Side-chain choices for a minibinder against Akkermansia YfkJ

The chemical problem at this site on YfkJ, a low molecular weight protein-tyrosine-phosphatase from Akkermansia, was its mixed surface. Nonpolar side chains lay among exposed backbone groups and charges of both signs, so a binder had to cover greasy patches without stranding polar groups away from water. All structures and outcomes here were computed, with no affinity measurements behind them.

Target sequence: MNASEPYRVLFVCLGNICRSPAAEIIFKKMVKEQGLESLIESDSAGMIGYHRGCPPDARMLAALEKYGYADPGIKSRPVRKDDLEQFDLIVGMDRENLRALKQLDKNGQWEGKIVPMCFFTTRFLDEEVPDPYYGGQEGFEHVVELLEDGCFHLLKELEKRLNV

Starting binder: RFSFLADFFEEGPEAYFAPLYAESGDPGSAEHERHLEARLRGFYRWAHDMLGDAARTGTNAELAERVSN

In silico complex, binder last:
Amino acid sequence: MNASEPYRVLFVCLGNICRSPAAEIIFKKMVKEQGLESLIESDSAGMIGYHRGCPPDARMLAALEKYGYADPGIKSRPVRKDDLEQFDLIVGMDRENLRALKQLDKNGQWEGKIVPMCFFTTRFLDEEVPDPYYGGQEGFEHVVELLEDGCFHLLKELEKRLNV
Amino acid sequence: RFSFLADFFEEGPEAYFAPLYAESGDPGSAEHERHLEARLRGFYRWAHDMLGDAARTGTNAELAERVSN
Repeated sequence: MNASEPYRVLFVCLGNICRSPAAEIIFKKMVKEQGLESLIESDSAGMIGYHRGCPPDARMLAALEKYGYADPGIKSRPVRKDDLEQFDLIVGMDRENLRALKQLDKNGQWEGKIVPMCFFTTRFLDEEVPDPYYGGQEGFEHVVELLEDGCFHLLKELEKRLNV
Repeated sequence: RFSFLADFFEEGPEAYFAPLYAESGDPGSAEHERHLEARLRGFYRWAHDMLGDAARTGTNAELAERVSN
């Protein structure tokens, strides 16, 4: 294991204003609480660049704040081709995100890095993290709970595989 | 770097997911089994979406090798 390079996780959703910045915020707090910031880094991005430069959706931030999470200043950005090489794990929120990531990886070179968020959730029957954008407050809070569950187990798996 | 997907195929998805549910609830309950079953269905659907018919016809070792490259 090369200790000079952290393990890098990229969270991806459509616009990078709801689900993926929420995952990054939640995951970063958990990593910090375990003292693992030098070993595990994370970022988030969107399959489209429509919201580039925008902070997370205010309704998403309100739900996060209710659960005790603060935005460290995330700005939306699109996924770049270089992300497929630079990140060790790429986590999509729903099947459309995964399909779009697959299309970006035209020769299948990086298919071993691309997984769904719900591989790591245990407390819900959801197979995808639903897009809360067109719904009400309950949708944003459900996303927080799904992502807490998933990020916790993702971090535990990384701790095990990194032997920390 | 390690690959989650290679391990899932080499060990089988149940070997990964079942311990998670044993730790998170009441193992053996109907509710616990339903969550594990939902996760396994999600895994096989993901495998089909990403790998196509190879996920149905390939051996676990062949699929692990493919996703490790």

The helical binder had 69 residues, so any higher residue number belongs to the target, and the target's low-numbered residues are identified as such. Each candidate was compared with the parent sequence, meaning the best design up to that point.

1. F4K and W46L replaced two binder aromatics. Phe4 in helix 1 had rested against the target's Leu89, Phe120, Glu157, Leu158 and Arg161, and Trp46 in helix 3 against Pro116 and Phe119. The pair was predicted to impair binding severely, and no reliable bound arrangement emerged. Burying a lysine charge and shrinking the tryptophan could each have been costly, but their effects were not separated.

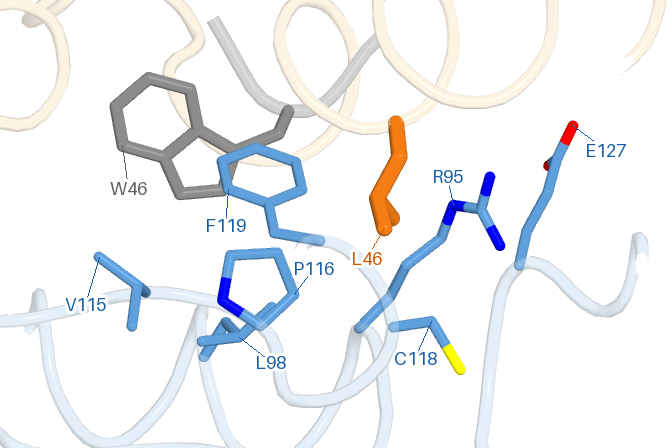
W46L is shown with the old side chain in gray, the new one in orange, and target residues, including Pro116 and Phe119, in blue. Here and below, any dashes link polar atoms that lie close in one sampled model; the text follows the consensus of the predictions, so the two can differ.

2. F17A removed a helix 2 ring that touched the target's Phe119, while R34Y replaced a helix 3 arginine that grazed Leu125. Predicted binding was essentially unchanged, and the parent sequence stayed. Ala17 had no lasting contact, Tyr34 settled against Leu125, and binder His35 lost its contacts with Thr122, Arg123 and Phe124. Either the Phe17 ring was dispensable or gains offset losses.

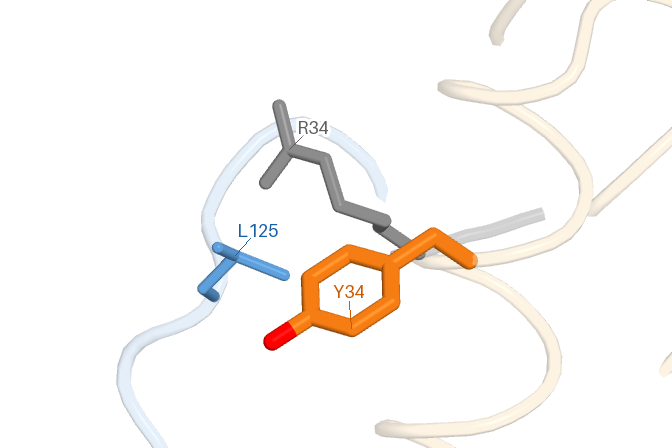
R34Y is shown beside the target's Leu125.

3. R1Y, F43I and R45P came together. The binder's N-terminal Arg1 had brushed Asp88, and in helix 3, Phe43 had lain on Phe119 and Arg45 against the like-charged Arg95. This candidate was far inferior by the score and could not be placed on the target with confidence. Proline may have disrupted the helix, although either of the other substitutions could also have been responsible.

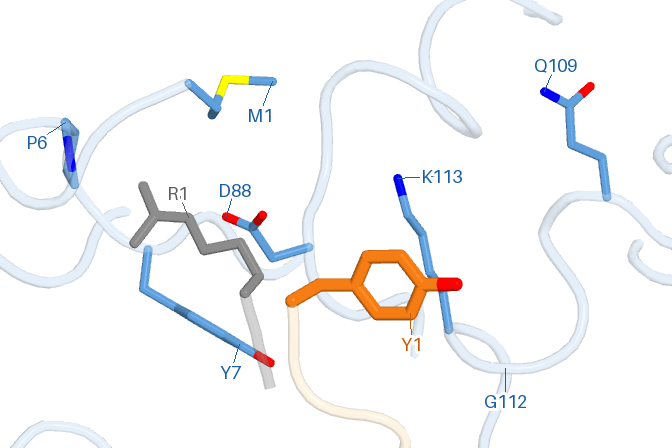
R1Y is shown with target residues including Pro6, Tyr7 and Asp88.

4. S24E lengthened a helix 2 residue that only just reached the target's Thr122. It was expected to make little difference and was not kept. Glu24 leaned on Thr122 and His153 and hydrogen-bonded to the histidine, but binder Leu20 lost contact with those same residues. One side chain seemed simply to have taken over from another.

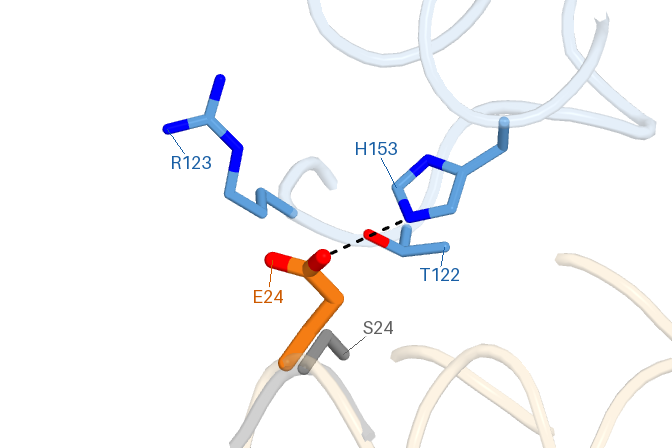
S24E is shown near the target's Thr122, Arg123 and His153.

5. F17Y, Y21F and R39N altered helices 2 and 3. Binder Phe17 had touched Phe119, and Tyr21 had contacted Thr122 and the Thr121 backbone. Arg39 had hydrogen-bonded to the backbone of Cys118, Thr121, Phe124 and Asp126. The candidate came out about level with the parent sequence, which was retained. Tyr17 added a hydrogen bond to the Phe119 backbone, Phe21 stayed on Thr122, and Asn39 still bonded to the Cys118 and Thr121 backbone. A shorter polar group apparently could do part of arginine's job in this combination.

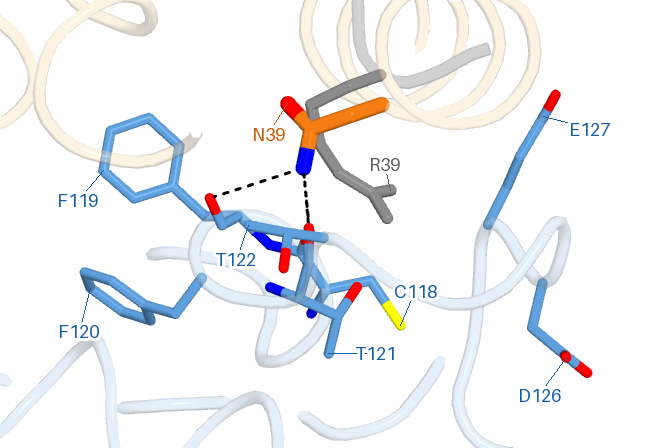
R39N is shown with target residues including Cys118, Thr121 and Asp126.

6. D49E added a methylene to a helix 3 aspartate that formed a salt bridge with the target's Arg95. The prediction hardly moved, so aspartate remained. Glu49 made only glancing contact with Arg95 and Lys102, suggesting that the bridge contributed little, as is common when water competes for both charges.

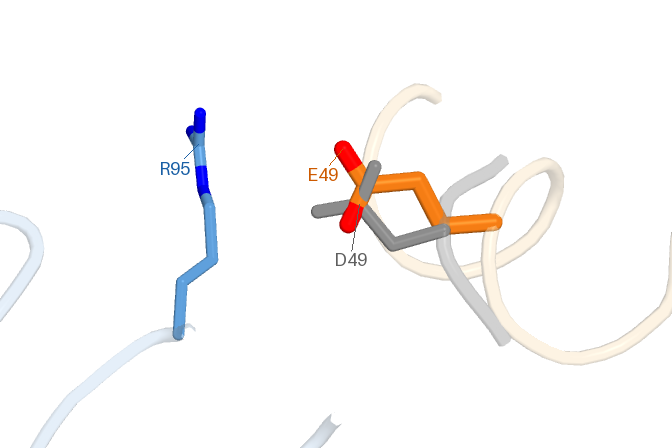
D49E is shown beside the target's Arg95.

7. L5A trimmed a helix 1 leucine that sat against the target's Gly112 and Val115. This was predicted to improve binding greatly, and the candidate became the parent sequence. Ala5 touched only Gly112, and binder Met50 gained contact with Glu111, while Phe4, Leu20 and His35 each gave up some contact. Those changes did not readily explain so large a gain. Possibly leucine had been crowded, and a methyl group let the helix sit more comfortably.

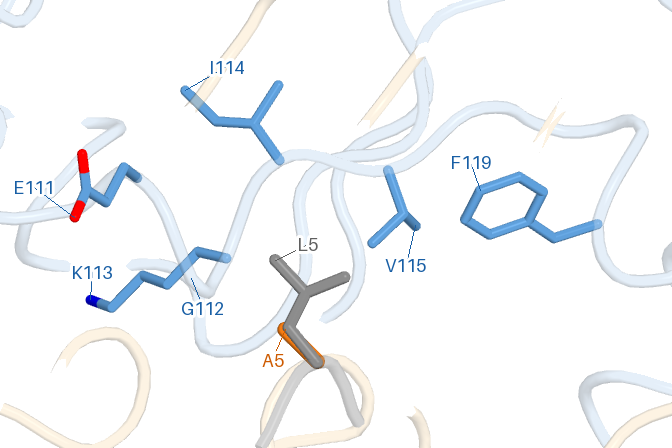
L5A is shown with target residues including Gly112 and Val115.

8. F4W enlarged the binder ring lying among Leu89, Phe120, Leu154, Glu157 and Leu158, and R34I replaced an arginine now resting on Leu125. Together they were expected to hurt badly and were dropped. Both new residues kept the old partners, and Trp4 also reached Arg161. However, binder Phe2 left Leu162, Met50 left Glu111, and Tyr16 lost its hydrogen bond to Glu157. The bulky indole may have shifted the binder, though Ile34 could not be cleared of blame.

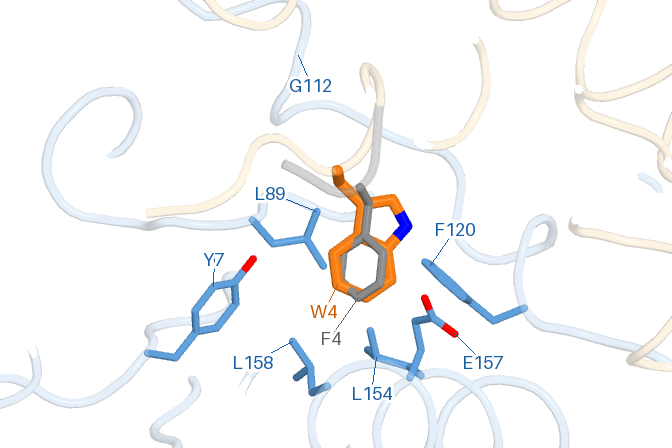
F4W is shown among target residues including Leu89, Phe120, Leu154 and Leu158.

9. In helix 3, F43R replaced the ring on the target's Phe119, and D49A removed the carboxylate paired with Arg95. Binding was predicted to be sharply impaired, and no trustworthy complex was obtained. Since D49E had given up the same salt bridge harmlessly, the likelier cause was putting a charge where two aromatic rings had met.

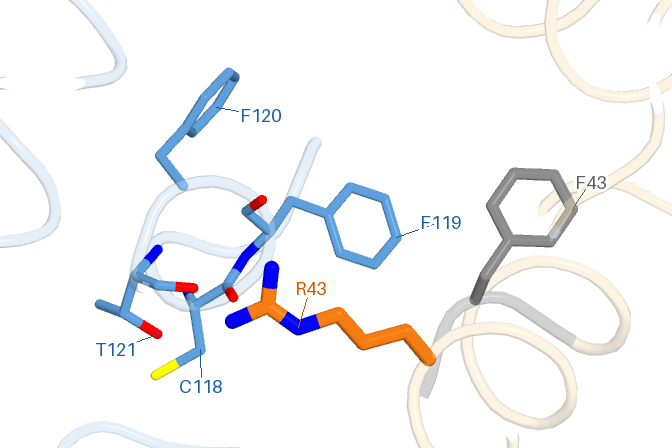
F43R is shown near the target's Cys118, Phe119, Phe120 and Thr121, with the variant laid onto the earlier design's pose.

10. S3H changed a binder loop residue that skimmed Gly112, and R41Y changed a helix 3 arginine salt-bridged to Glu127. By the score, the result was much inferior to the parent sequence. Neither new side chain held a steady contact, and binder Tyr16 lay against Glu157 without its hydrogen bond. Lost polar interactions may have contributed, but the contacts did not clearly account for the size of the drop.

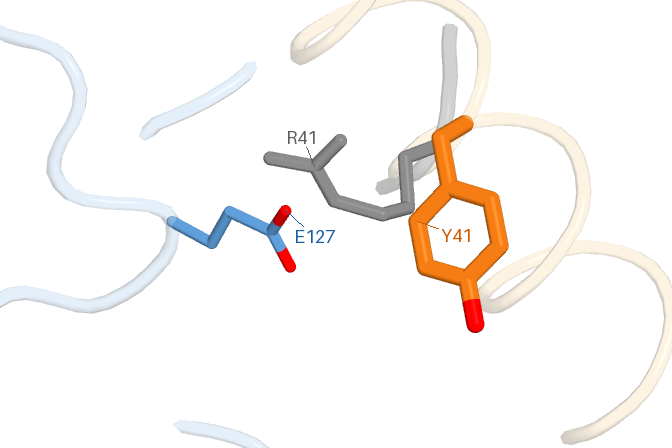
R41Y is shown with the target's Glu127.

11. P19R in helix 2 and G25L in the following loop replaced binder residues that had no consistent target contact. The combination was expected to help, and both substitutions were carried forward. Arg19 formed a salt bridge with Glu157 despite the nearby Lys160, while Leu25 scarcely reached Thr122. Binder Phe8 gained contact with Phe120, and Arg41 lost its bridge to Glu127, which was evidently not essential. The new charge pair or a more regular helix without proline could explain the gain, but neither substitution was tested alone.

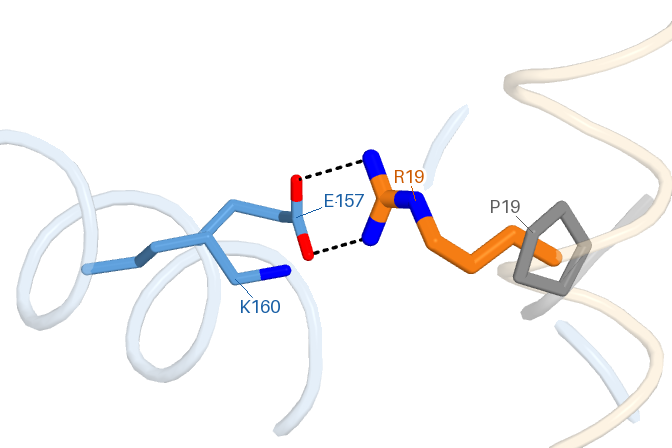
P19R is shown near the target's Glu157 and Lys160.

12. F8V shrank a helix 1 residue lying on Phe119 and Phe120. E23W replaced a helix 2 glutamate that touched His153 and paired with Lys156. This candidate was predicted to impair binding and was set aside. Trp23 spread over Phe152, His153 and Lys156, but Val8 fell out of contact, and binder Phe4 withdrew from Leu89, Leu154 and Glu157. Looser helix 1 packing, the missing salt bridge or both probably outweighed the added aromatic surface.

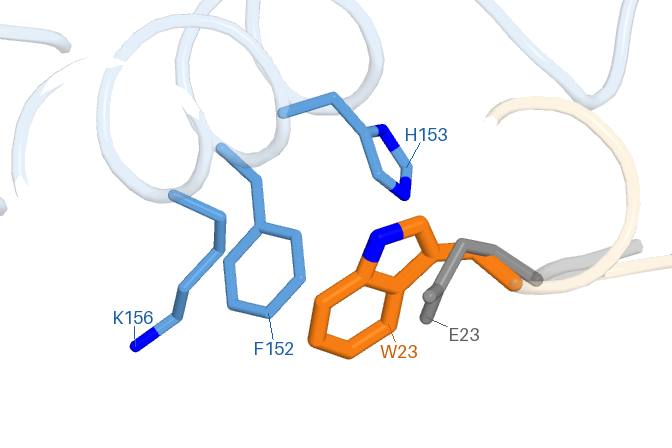
E23W is shown with the target's Phe152, His153 and Lys156.

13. Y21L exchanged the helix 2 tyrosine on the target's Thr122 for an aliphatic residue. It was neither superior nor inferior by the score, and the parent sequence stood. Leu21 kept that contact, binder Leu20 reached His153, Arg39 regained its bond to the Thr121 backbone, and Arg41 paired with Glu127 again. Position 21 appeared not to need a ring.

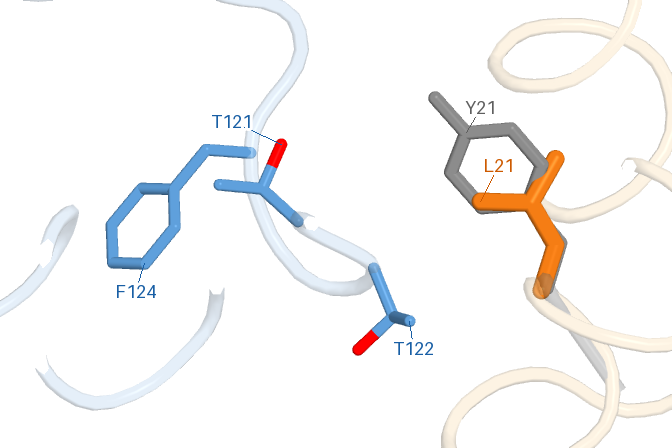
Y21L is shown near the target's Thr121, Thr122 and Phe124.

14. R1V, F8L and F17V were combined. Binder Arg1 by now hydrogen-bonded to the backbone of the target's Glu5 and Pro6, lay against its Tyr7 and paired with Asp88. Binder Phe8 touched Phe119 and Phe120, and Phe17 touched Phe119. The set was expected to hurt considerably. Val1 merely grazed the target's Met1, Leu8 kept only Phe119, and Val17 had no stable partner. Because removing the Phe17 ring had been tolerated earlier, losing Arg1's polar network was a plausible cause, though shrinking both aromatics at once may also have mattered.

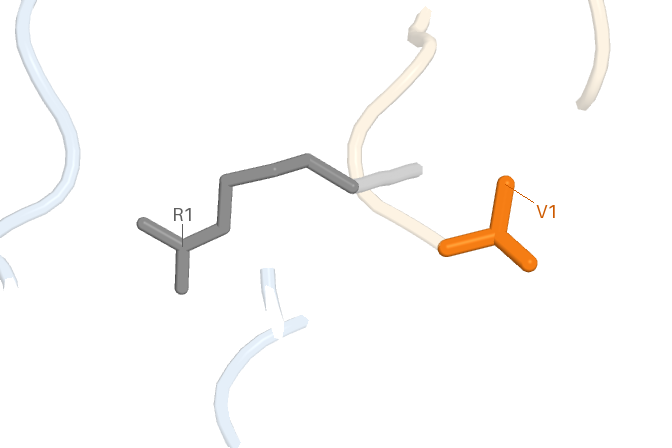
R1V is shown with the old binder laid onto the new pose and no target residue close enough to draw.

15. F4L reduced the binder ring in the Leu89 and Phe120 pocket. R39F replaced an arginine that bonded to Thr121 and the backbone of Cys118 and Phe119, and paired with Glu127. A large impairment of binding was predicted. Leu4 retained Leu89 and Phe120 but lost Leu154, Glu157 and Leu158, while Phe39 hardly met Cys118. Unlike the asparagine tolerated earlier, phenylalanine could not donate side-chain hydrogen bonds to the target backbone. That was a likely cost, although Leu4 may have added to it.

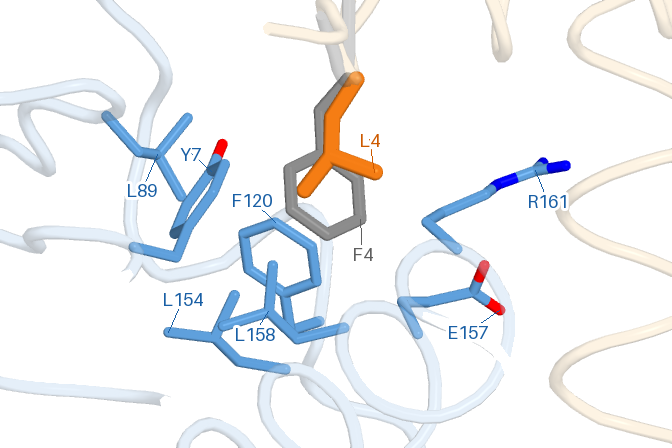
F4L is shown among target residues including Leu89, Phe120 and Leu158.

16. A5G removed the binder methyl group on Gly112, R19F replaced the arginine paired with Glu157, and R66V replaced the helix 5 arginine paired with Glu111. The candidate proved far inferior by the score. Gly5 made a backbone hydrogen bond with Gly112, Phe19 lay on Phe120, His153 and Glu157, and Val66 made no sustained contact. The lost salt bridges and glycine's tendency to loosen helices were all reasonable suspects.

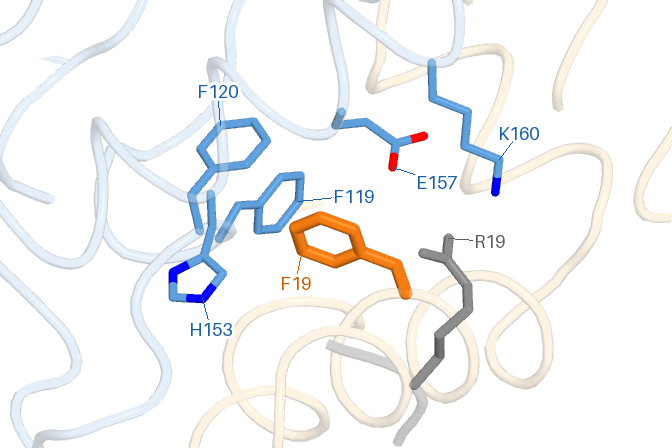
R19F is shown with target residues including Phe120, His153 and Glu157.

17. R1L, S24N and R45Y changed three polar binder residues. Arg1 had engaged Asp88 and the target's N-terminal segment, Ser24 had bonded to Thr122 and touched Arg123, and Arg45 had sat against Arg95. These substitutions were expected to hurt greatly. Leu1 found no regular partner, and Asn24 and Tyr45 made only marginal contacts. Any relief of repulsion near Arg95 was apparently outweighed, perhaps by the loss of Arg1's interactions.

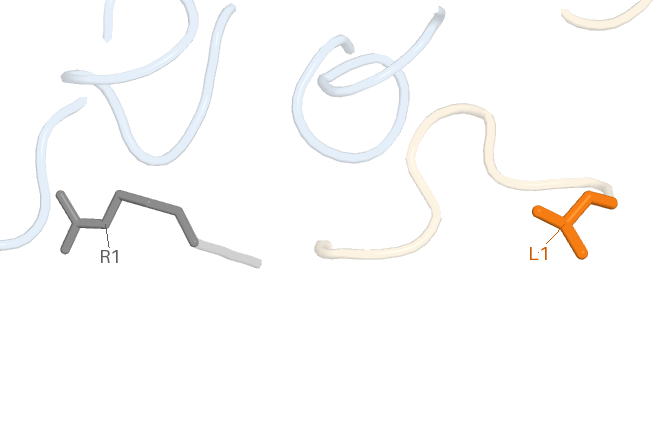
R1L is shown with the old binder superimposed on the new pose and no target residue within drawing distance.

18. F4I, F8I and Y21L replaced three binder aromatics. Phe4 had contacted Leu89, Phe120, Leu154, Glu157 and Leu158, Phe8 had covered Phe119 and Phe120, and Tyr21 had touched Thr122. The candidate was superior by the score, and all three substitutions were kept. Ile4 held Leu89 and Phe120, Ile8 held Phe119, and Leu21 stayed on Thr122. Binder Arg39 left Phe119 and gained hydrogen bonds to the Thr121 and Phe124 backbone. Y21L alone had been neutral, which pointed toward the isoleucines or the combination. Their compact shapes may have seated the binder better despite touching less of the target.

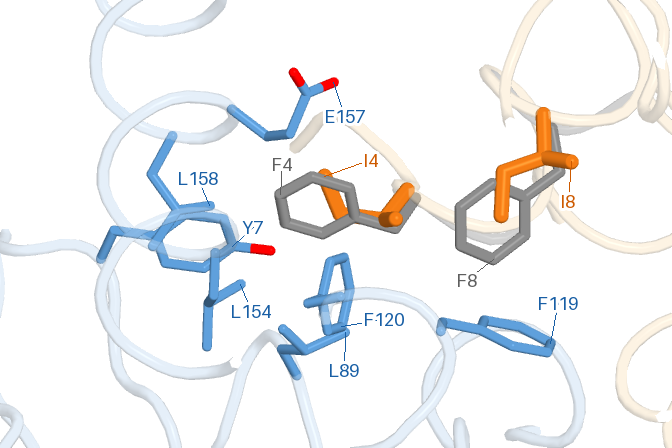
F4I and F8I are shown with target residues including Leu89, Phe119 and Phe120.

That candidate was the best overall. It carried F4I, L5A, F8I, P19R, Y21L and G25L, had a confidently modelled interface, and was predicted to bind far better than the start.

Final binder: RFSIAADIFEEGPEAYFARLLAESLDPGSAEHERHLEARLRGFYRWAHDMLGDAARTGTNAELAERVSN

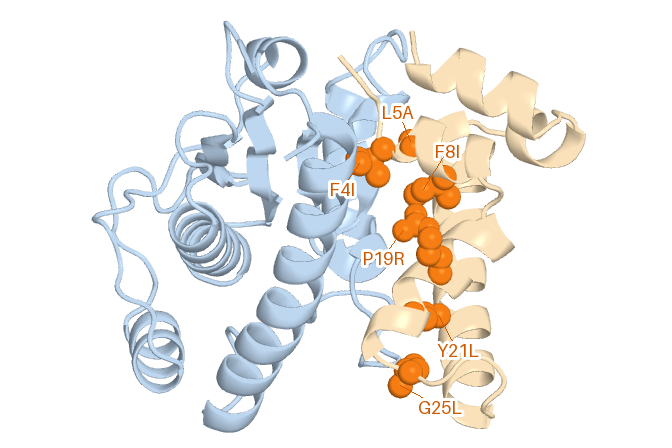
The whole final complex is shown with the target in pale blue, the binder in pale orange, and side chains that differ from the start as orange spheres.

For this target, the predictions favored a nonpolar core of carefully sized side chains. The clearest preference was alanine over leucine at binder position 5, facing Gly112. Isoleucines at 4 and 8 together suited Leu89, Phe119 and Phe120, while Phe43 and Trp46 supplied aromatic packing around Phe119. Candidates with a charge at 4 or 43, tryptophan at 4, glycine at 5 or proline at 45 fared poorly. So did those with leucine at 4, 8 or 46, or valine at 8, although all of these came with other substitutions.

Around that core, the predictions favored arginine at binder position 1 for Asp88 and the nearby backbone, a hydrogen-bond donor at 39 for the backbone around Cys118 and Thr121, and arginines at 19 and 66 facing Glu157 and Glu111. Hydrophobic replacements at these positions looked best avoided, again on evidence from combinations. Positions 17, 21, 24 and 49 each tolerated some change, and added contacts alone were no assurance of better predicted binding.